Side-chain swaps in a nanobody modelled against an anti-sigma factor antagonist

The target, an anti-sigma factor antagonist from an unclassified Candidatus Omnitrophota bacterium, or possibly one domain of it, has the sequence MKIRQSDINGIKVLDVEGDVNMDNSQELRAVLKQLVKDGVKKLLVDLSGSNYIDSSCLATFIEMRKKMNEIDGNIYISSVSGKVKGIFEVSKVDTLFKIFSSKKEALEQI

The starting binder, a nanobody (VHH), has the sequence QVQLQESGGGLVQAGGSLRLSCAASGNTISDYSIGWYRQAPGKEREFVAAIFSDGFILYADSVKGRFTISRDNAKNTVYLQMNSLKPEDTAVYYCASDLYDYWGQGTQVTVSS

Predicted starting complex, target first:
């Protein structure tokens, strides 16, 4: 798993490449915790580079949603497709997040 | 800082039930997201279930319909009710606050065939 960070129009963007599971979700979690500590108010996580996530990744997103809300910030998700989309829907996690079809669409609407 | 203690493990026959407890001290458990994890010998630790501070609940696919996580704020405790146990559920079960920051010492669950 590889994470790339960028800042676009006041939005912190994380590009996640590769599958996310229990073995590497703590790396993602550490990045997200630091962004909350840094006061990031608009965070977009793009999953276009990921073909699979597991329950540990979903748990990480839900925890970070809570932490972002505590600082009056927001976490958004983009490019959820294929198997990853099914995982979100079966778990009902898709009801907790604003999910965009693409990074471009997300950046235009946030 | 929350401190966690697991209990309720033991030996049970396949098809049986156990209830694990994750008792918190120092802080109010409802302020934290609490997760259950398990590790079988020679395998990597895996996620089992979590209850989040806002009450949202998430299960791993392998335990959906058999395990139930709950929180009792009066007892400052999170429970994992494990029904229809299978030998493949044999593991050390850990609870963790804020999903990986602080771990208990674990409780052994052994399911005999």
């Amino acid at each position: 798993m590889k994470i790339r960070q960028s800042d676009i129009n006041g939005i912190k963007v994380l590009d996640v490449e590769g599958d996310v599971n229990m073995d590497n979700s703590q790396e993602l979690r550490a990045v997200l915790k630091q962004l909350v500590k840094d006061g990031v108010k608009k965070l977009l996580v793009d999953l276009s580079g990921s073909n699979y996530i597991d329950s540990s990744c979903l748990a990480t997103f839900i925890e970070m949603r809570k932490k972002m809300n505590e600082i009056d910030g927001n976490i958004y998700i983009s490019s959820v497709s294929g198997k990853v989309k099914g995982i979100f829907e079966v778990s009902k996690v898709d009801t907790l997040f604003k999910i965009f079809s693409s990074k471009k669409e997300a950046l235009e609407q946030i | 800082q929350v401190q966690l203690q697991e209990s309720g493990g033991g030996l049970v026959q396949a098809g049986g039930s156990l209830r694990l407890s994750c008792a918190a001290s120092g802080n109010t458990i409802s302020d934290y997201s609490i997760g259950w994890y398990r590790q079988a010998p020679g395998k990597e630790r895996e996620f089992v279930a979590a209850i989040f501070s806002d009450g949202f609940i998430l299960y791993a696919d392998s335990v959906k319909g058999r395990f139930t996580i709950s929180r009792d704020n009066a007892k400052n405790t999170v429970y994992l009710q494990m029904n229809s146990l299978k030998p493949e559920d044999t593991a050390v079960y850990y609870c963790a606050s804020d999903l990986y920051d602080y771990w208990g010492q674990g409780t052994q669950v052994t399911v005999s065939s």

Residues are numbered sequentially along each chain, without an antibody scheme. The site on the target is mostly helical, taking in Gln26, Arg29, much of the stretch from Ser55 to Glu70, and Ser91, Val93 and Leu96, while loops supply Met22, Tyr52 and Lys92. Every structure and binding outcome here comes from computation rather than experiment. Each candidate carries swaps in the binder and is compared with the incumbent, the best design so far. Initially this is the starting nanobody, which cannot be reliably placed on the target.

The first candidate carries Ser33Thr in CDR1, Phe52Tyr and Leu58Tyr in CDR2, and Leu99Phe in CDR3, and is predicted to bind less strongly than the incumbent. Each swap adds bulk, but neither design has a dependable pose, so contacts cannot explain the difference.

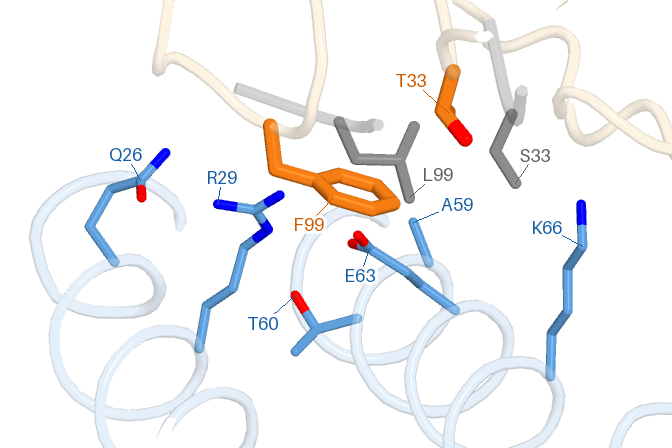
Leu99Phe and Ser33Thr near target Arg29, Glu63 and Lys66, with old side chains gray, new ones orange and target residues blue. In every panel, a dashed line is a polar contact in that particular model; only those that persist from model to model count as bonds in the text.

With Ile29Val in CDR1 and Asp54Glu in CDR2, the binder is expected to gain affinity. A credible pose emerges, in which Glu54 forms a salt bridge with target Arg65 and Val29 makes no lasting contact. Glutamate reaches one methylene further than aspartate, which may bring the charges together, although the swaps are not tested separately. Both are carried forward.

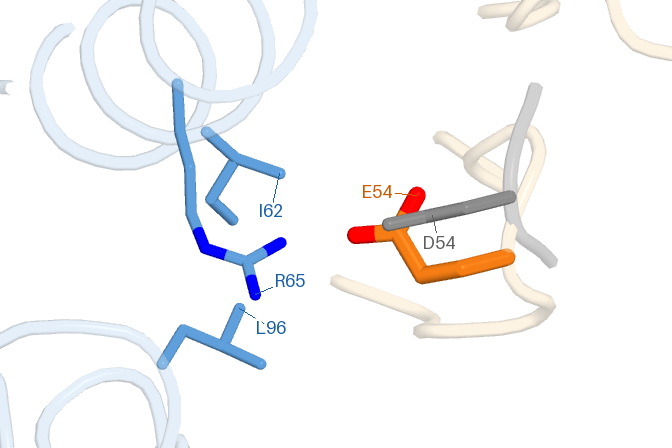
Asp54Glu with target Ile62, Arg65 and Leu96.

The Tyr100Glu candidate, altered in CDR3, is modelled as binding more tightly than the incumbent. The tyrosine lies against target Met22 and Arg29, whereas the glutamate hydrogen-bonds to Gln26 and forms a salt bridge with Arg29. Binder Asp98 also gains a salt bridge to target Lys67. A carboxylate appears to suit this polar patch better than a ring does, and the swap is kept.

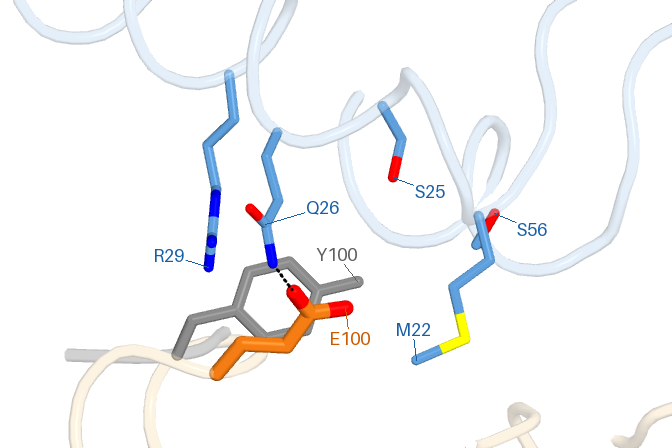
Tyr100Glu with target Met22, Gln26 and Arg29.

Computationally, the binder carrying Leu99Ala and Glu100Arg compares unfavorably with the incumbent. Leu99 rests on target Ala59 and Glu63; the alanine instead touches Arg29 and Glu63 and hydrogen-bonds to Arg29 through its backbone. Arg100 finds hydrogen bonds to target Ser25 and Thr60, but replaces the salt bridge to Arg29 with a close approach of like charges. Binder Arg45 gains contact with target Met22, while the bridge from Asp98 to target Lys67 and the backbone hydrogen bond from Tyr59 to target Ser55 disappear. The losses presumably outweigh the gains.

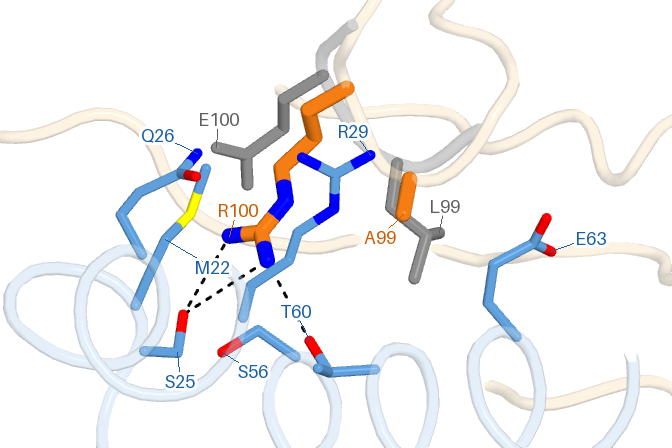
Glu100Arg and Leu99Ala with target Ser25, Arg29, Thr60 and Glu63.

When Leu99Ala is assessed alone, the candidate is predicted to bind far less strongly than the incumbent. The leucine's contacts with target Ala59 and Glu63 give way to no reliable pose at all. Its bulk seems to matter in this background, and the milder decline of the preceding candidate suggests that Arg100 partly compensates for its removal.

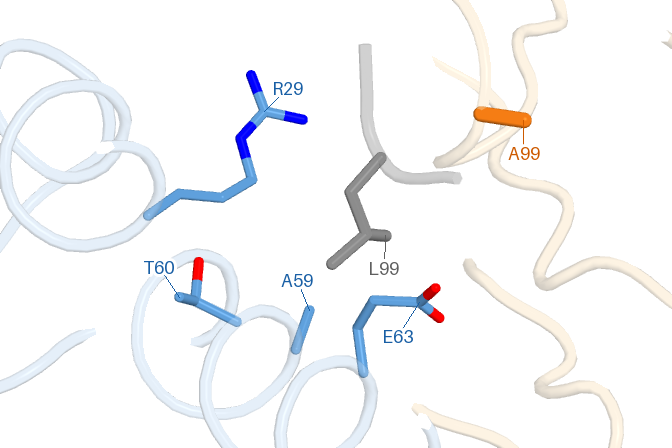
Leu99Ala, laid onto the earlier design's pose, with target Arg29, Ala59 and Glu63.

Ser33Arg together with Leu58Phe is expected to cost much of the affinity. In the incumbent, Ser33 hydrogen-bonds to target Glu63, and binder Leu58 nestles against target Ser55, Leu58 and Ala59. The candidate cannot be placed with confidence. Either larger side chain might crowd the helix, but their effects cannot be separated.

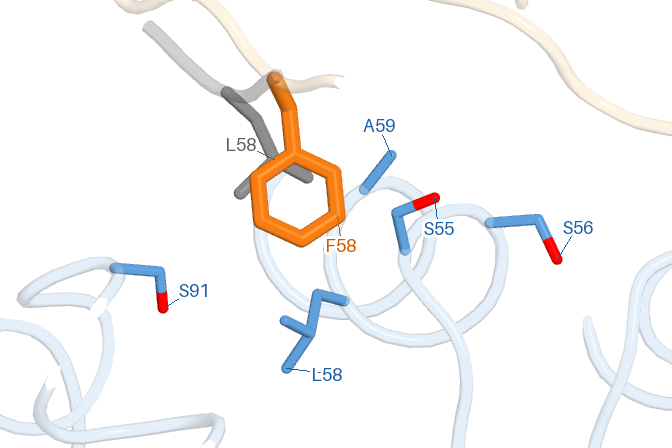
Leu58Phe with target Ser55, Leu58 and Ala59.

A candidate combining Ser33Asp, Phe56Ile, Leu99Ala and Glu100Arg is modelled as binding more tightly than the incumbent. Position 33 trades its hydrogen bond to target Glu63 for packing and a salt bridge with Lys66. In CDR2, Ile56 keeps the phenylalanine's hydrophobic contacts with target Ile62, Val93 and Leu96, though not that with Lys92. Ala99 leaves target Ala59, touches Glu63 and Lys67, and makes a backbone hydrogen bond to Arg29. Arg100 gives up the glutamate's bonds to target Gln26 and Arg29 and bridges to Glu63, while lying against the like-charged Arg29.

The surroundings shift too. Target Lys66 loses a backbone hydrogen bond with binder Asp31 but gains a hydrogen bond with Ser53 and a salt bridge with Glu54, which also meets target Leu96. Binder Leu58 leaves target Ser55, and binder Asp98 is no longer close to the like charge of target Glu63. Since the two CDR3 swaps fare poorly without the others, Ser33Asp, Phe56Ile or both must turn the result, plausibly by reorganizing the charge pairs. All four are carried forward.

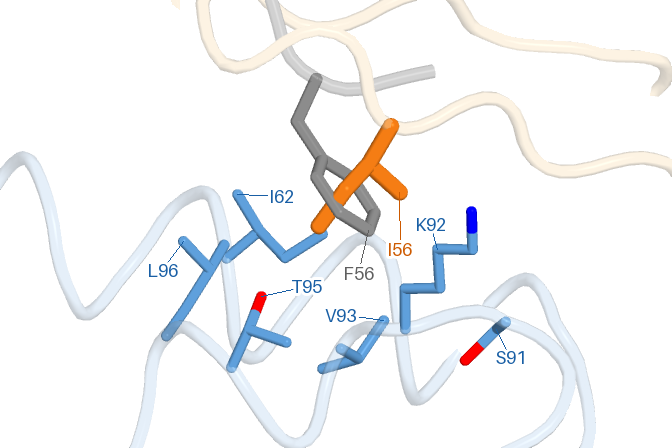
Phe56Ile with target Ile62, Lys92, Val93 and Leu96.

In the calculations, the binder carrying Asp33His, Phe52Val, Tyr59Ser and Arg100Tyr compares very unfavorably with the incumbent. No trustworthy pose remains. The swaps remove the charges that pair with target Lys66 and Glu63, shrink the ring covering target Ala59 and Ile62, and alter the residue whose backbone bonds to target Ser55. No single cause can be assigned.

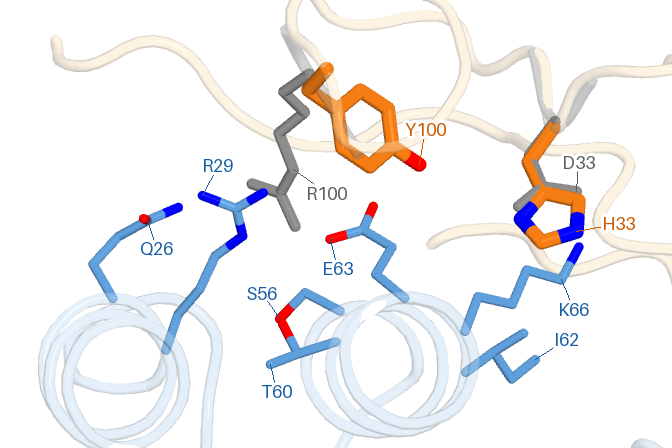
Arg100Tyr and Asp33His, laid onto the earlier design's pose, with target Arg29, Glu63 and Lys66.

The candidate with Phe52Tyr and Leu58Val is predicted to bind far less strongly than the incumbent. Binder Phe52 and Leu58 normally meet on target Ala59, also touching target Ile62 and Leu58 respectively, but the candidate has no settled position. An added hydroxyl or a shortened side chain may be enough to spoil this nonpolar fit.

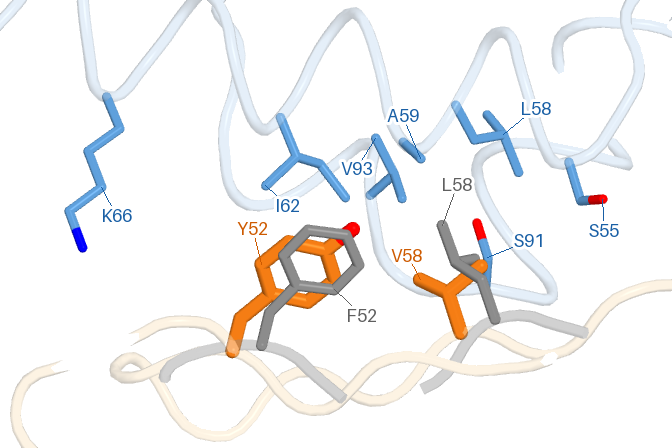
Leu58Val and Phe52Tyr with target Leu58, Ala59 and Ile62.

With Tyr32Leu in CDR1 and Ser53Ile in CDR2, the binder is expected to gain affinity. Neither residue at position 32 holds a steady contact, and Ile53 only grazes target Lys66, to which the serine hydrogen-bonds. The contacts do not explain the gain, which might arise from loop shape. Both swaps join the incumbent.

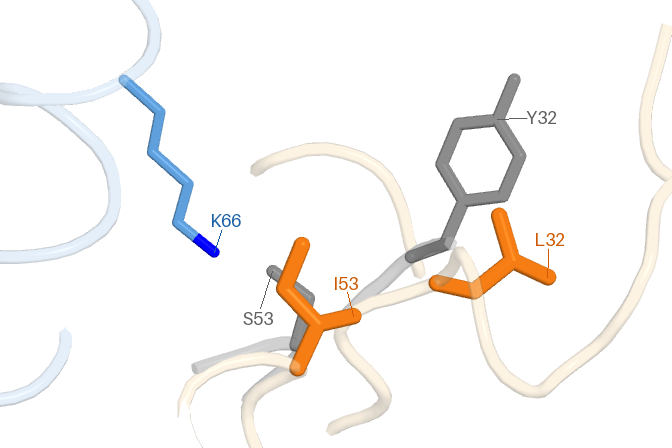
Ser53Ile and Tyr32Leu with target Lys66.

The Phe52Leu and Arg100Tyr candidate is modelled as binding far less tightly than the incumbent. It has no dependable pose. Leucine is hydrophobic but lacks the flat ring that covers target Ala59 and Ile62, and tyrosine cannot replace the arginine's salt bridge to target Glu63. Either loss could be responsible.

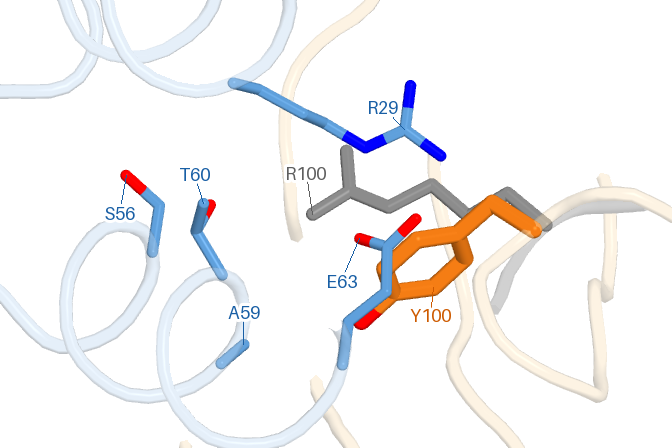
Arg100Tyr with target Arg29, Thr60 and Glu63.

Computationally, the binder carrying Phe52Ser, Ile53Thr, Ala99Ile and Arg100Val falls far behind the incumbent. Again it cannot be reliably placed. Besides removing the ring at 52 and the charge at 100, it alters the light contact with target Lys66 at 53 and puts a branched side chain where Ala99 fits against target Glu63 and Lys67. The individual effects are unresolved.

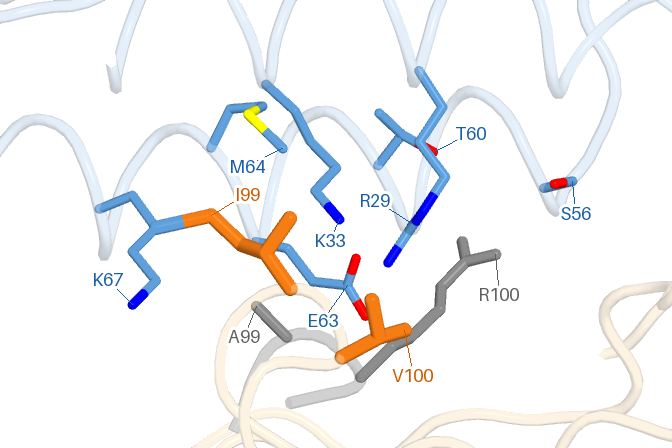
Ala99Ile and Arg100Val with target Arg29, Glu63 and Lys67.

The candidate with Ile53Glu and Arg100Gln is predicted to bind less strongly than the incumbent. Glu53 turns a glancing contact with target Lys66 into a salt bridge, while Gln100 stays against target Arg29, without the repulsion, but loses Glu63. Because binder Asp33 and Glu54 already pair with that lysine, another acid may add too little to offset the lost bridge.

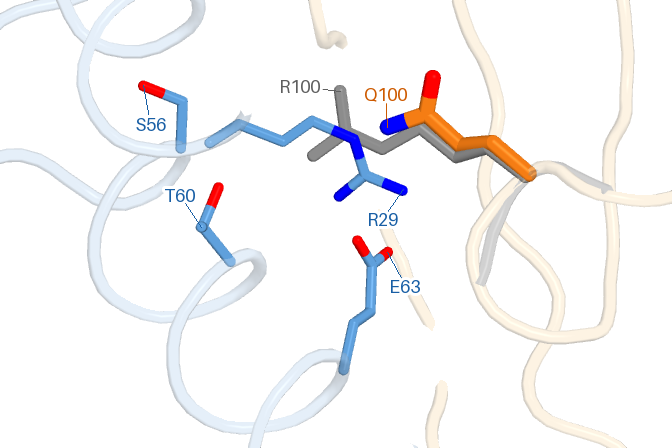
Arg100Gln with target Arg29 and Glu63.

Leu58Phe paired with Arg100Leu is expected to lower affinity sharply. The candidate lacks a credible pose. A ring may be too large for the leucine's place against target Leu58 and Ala59, and Leu100 offers no charge to target Glu63. Neither explanation is tested alone.

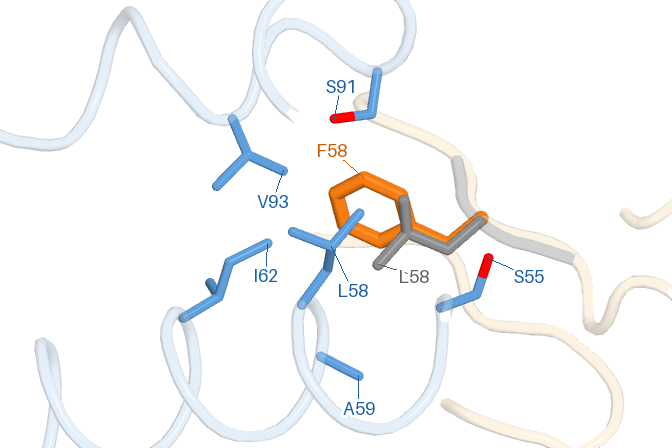
Leu58Phe, laid onto the earlier design's pose, with target Ser55, Leu58 and Ala59.

A candidate bearing Phe52Ile, Ile56Leu, Asp98Met and Asp101Tyr is modelled as binding far less tightly than the incumbent. Its placement is uncertain. The CDR2 swaps reshape both side chains that flank target Ile62. In CDR3, Met98 removes an acid lying close to target Glu70, which might help, but Tyr101 forfeits a salt bridge to target Lys67.

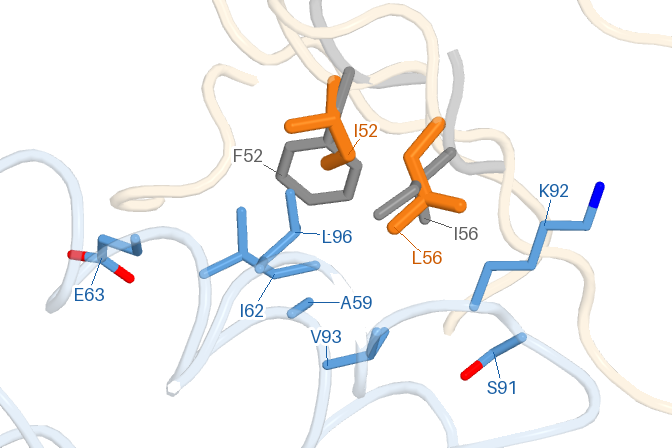
Ile56Leu and Phe52Ile with target Ala59, Ile62, Val93 and Leu96.

In the calculations, the binder carrying Asp33Pro compares very unfavorably with the incumbent. Proline still touches target Lys66 but cannot form the aspartate's salt bridge. Binder Glu54 loses its own bridge to that lysine, Ile56 slips from target Ile62, and Arg100 no longer lies against target Glu63. This lone swap suggests that Asp33 steadies the wider interface, although proline's backbone constraint may add to the damage.

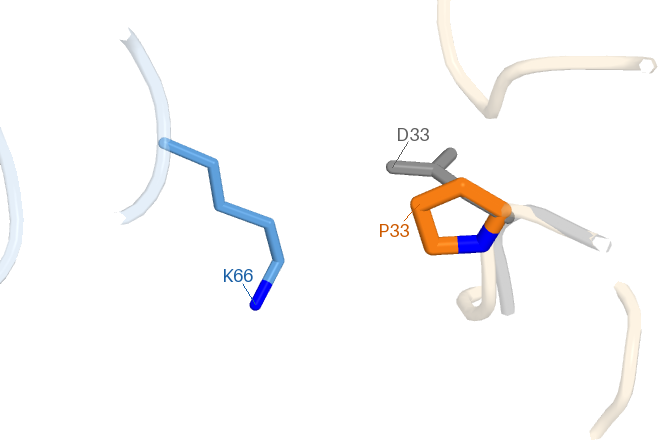
Asp33Pro with target Lys66.

The best design overall carries Ile29Val, Tyr32Leu, Ser33Asp, Ser53Ile, Asp54Glu, Phe56Ile, Leu99Ala and Tyr100Arg. It is predicted to bind far better than the start, through a confidently modelled interface, and its sequence is QVQLQESGGGLVQAGGSLRLSCAASGNTVSDLDIGWYRQAPGKEREFVAAIFIEGIILYADSVKGRFTISRDNAKNTVYLQMNSLKPEDTAVYYCASDARDYWGQGTQVTVSS

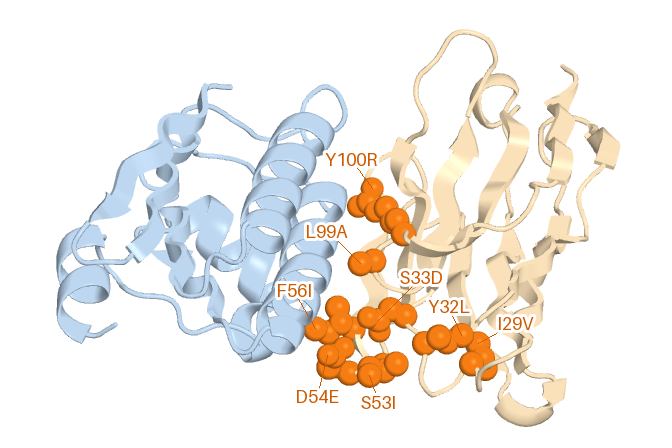
The final complex, with the target pale blue, the binder pale orange and the side chains that differ from the start as orange spheres.

The predictions favor a hydrophobic center bordered by charge pairs. At the center, binder Phe52, Ile56 and Leu58 cover target Leu58, Ala59, Ile62, Val93 and Leu96. Framework Phe47 adds contacts with target Ser55, Ser56 and Ala59, supported by binder Glu46 against target Met22, the backbone of binder Tyr59 bonded to target Ser55, and binder Asp61 bonded to target Tyr52. At the border, acids at binder positions 33, 54 and 101 meet target Arg65, Lys66 and Lys67. Position 100 does best with a charge, either glutamate toward target Arg29 or, in the final arrangement, arginine toward target Glu63, beside a small Ala99 whose backbone bonds to Arg29.

The predictions discourage proline at 33 and shrinking Leu99 without accompanying swaps. They also weigh against replacing Phe52 or Leu58 and against neutralizing Arg100, though these changes are seen only in combinations. An extra acid aimed at target Lys66 does not appear to make up for losing the charge pair with target Glu63.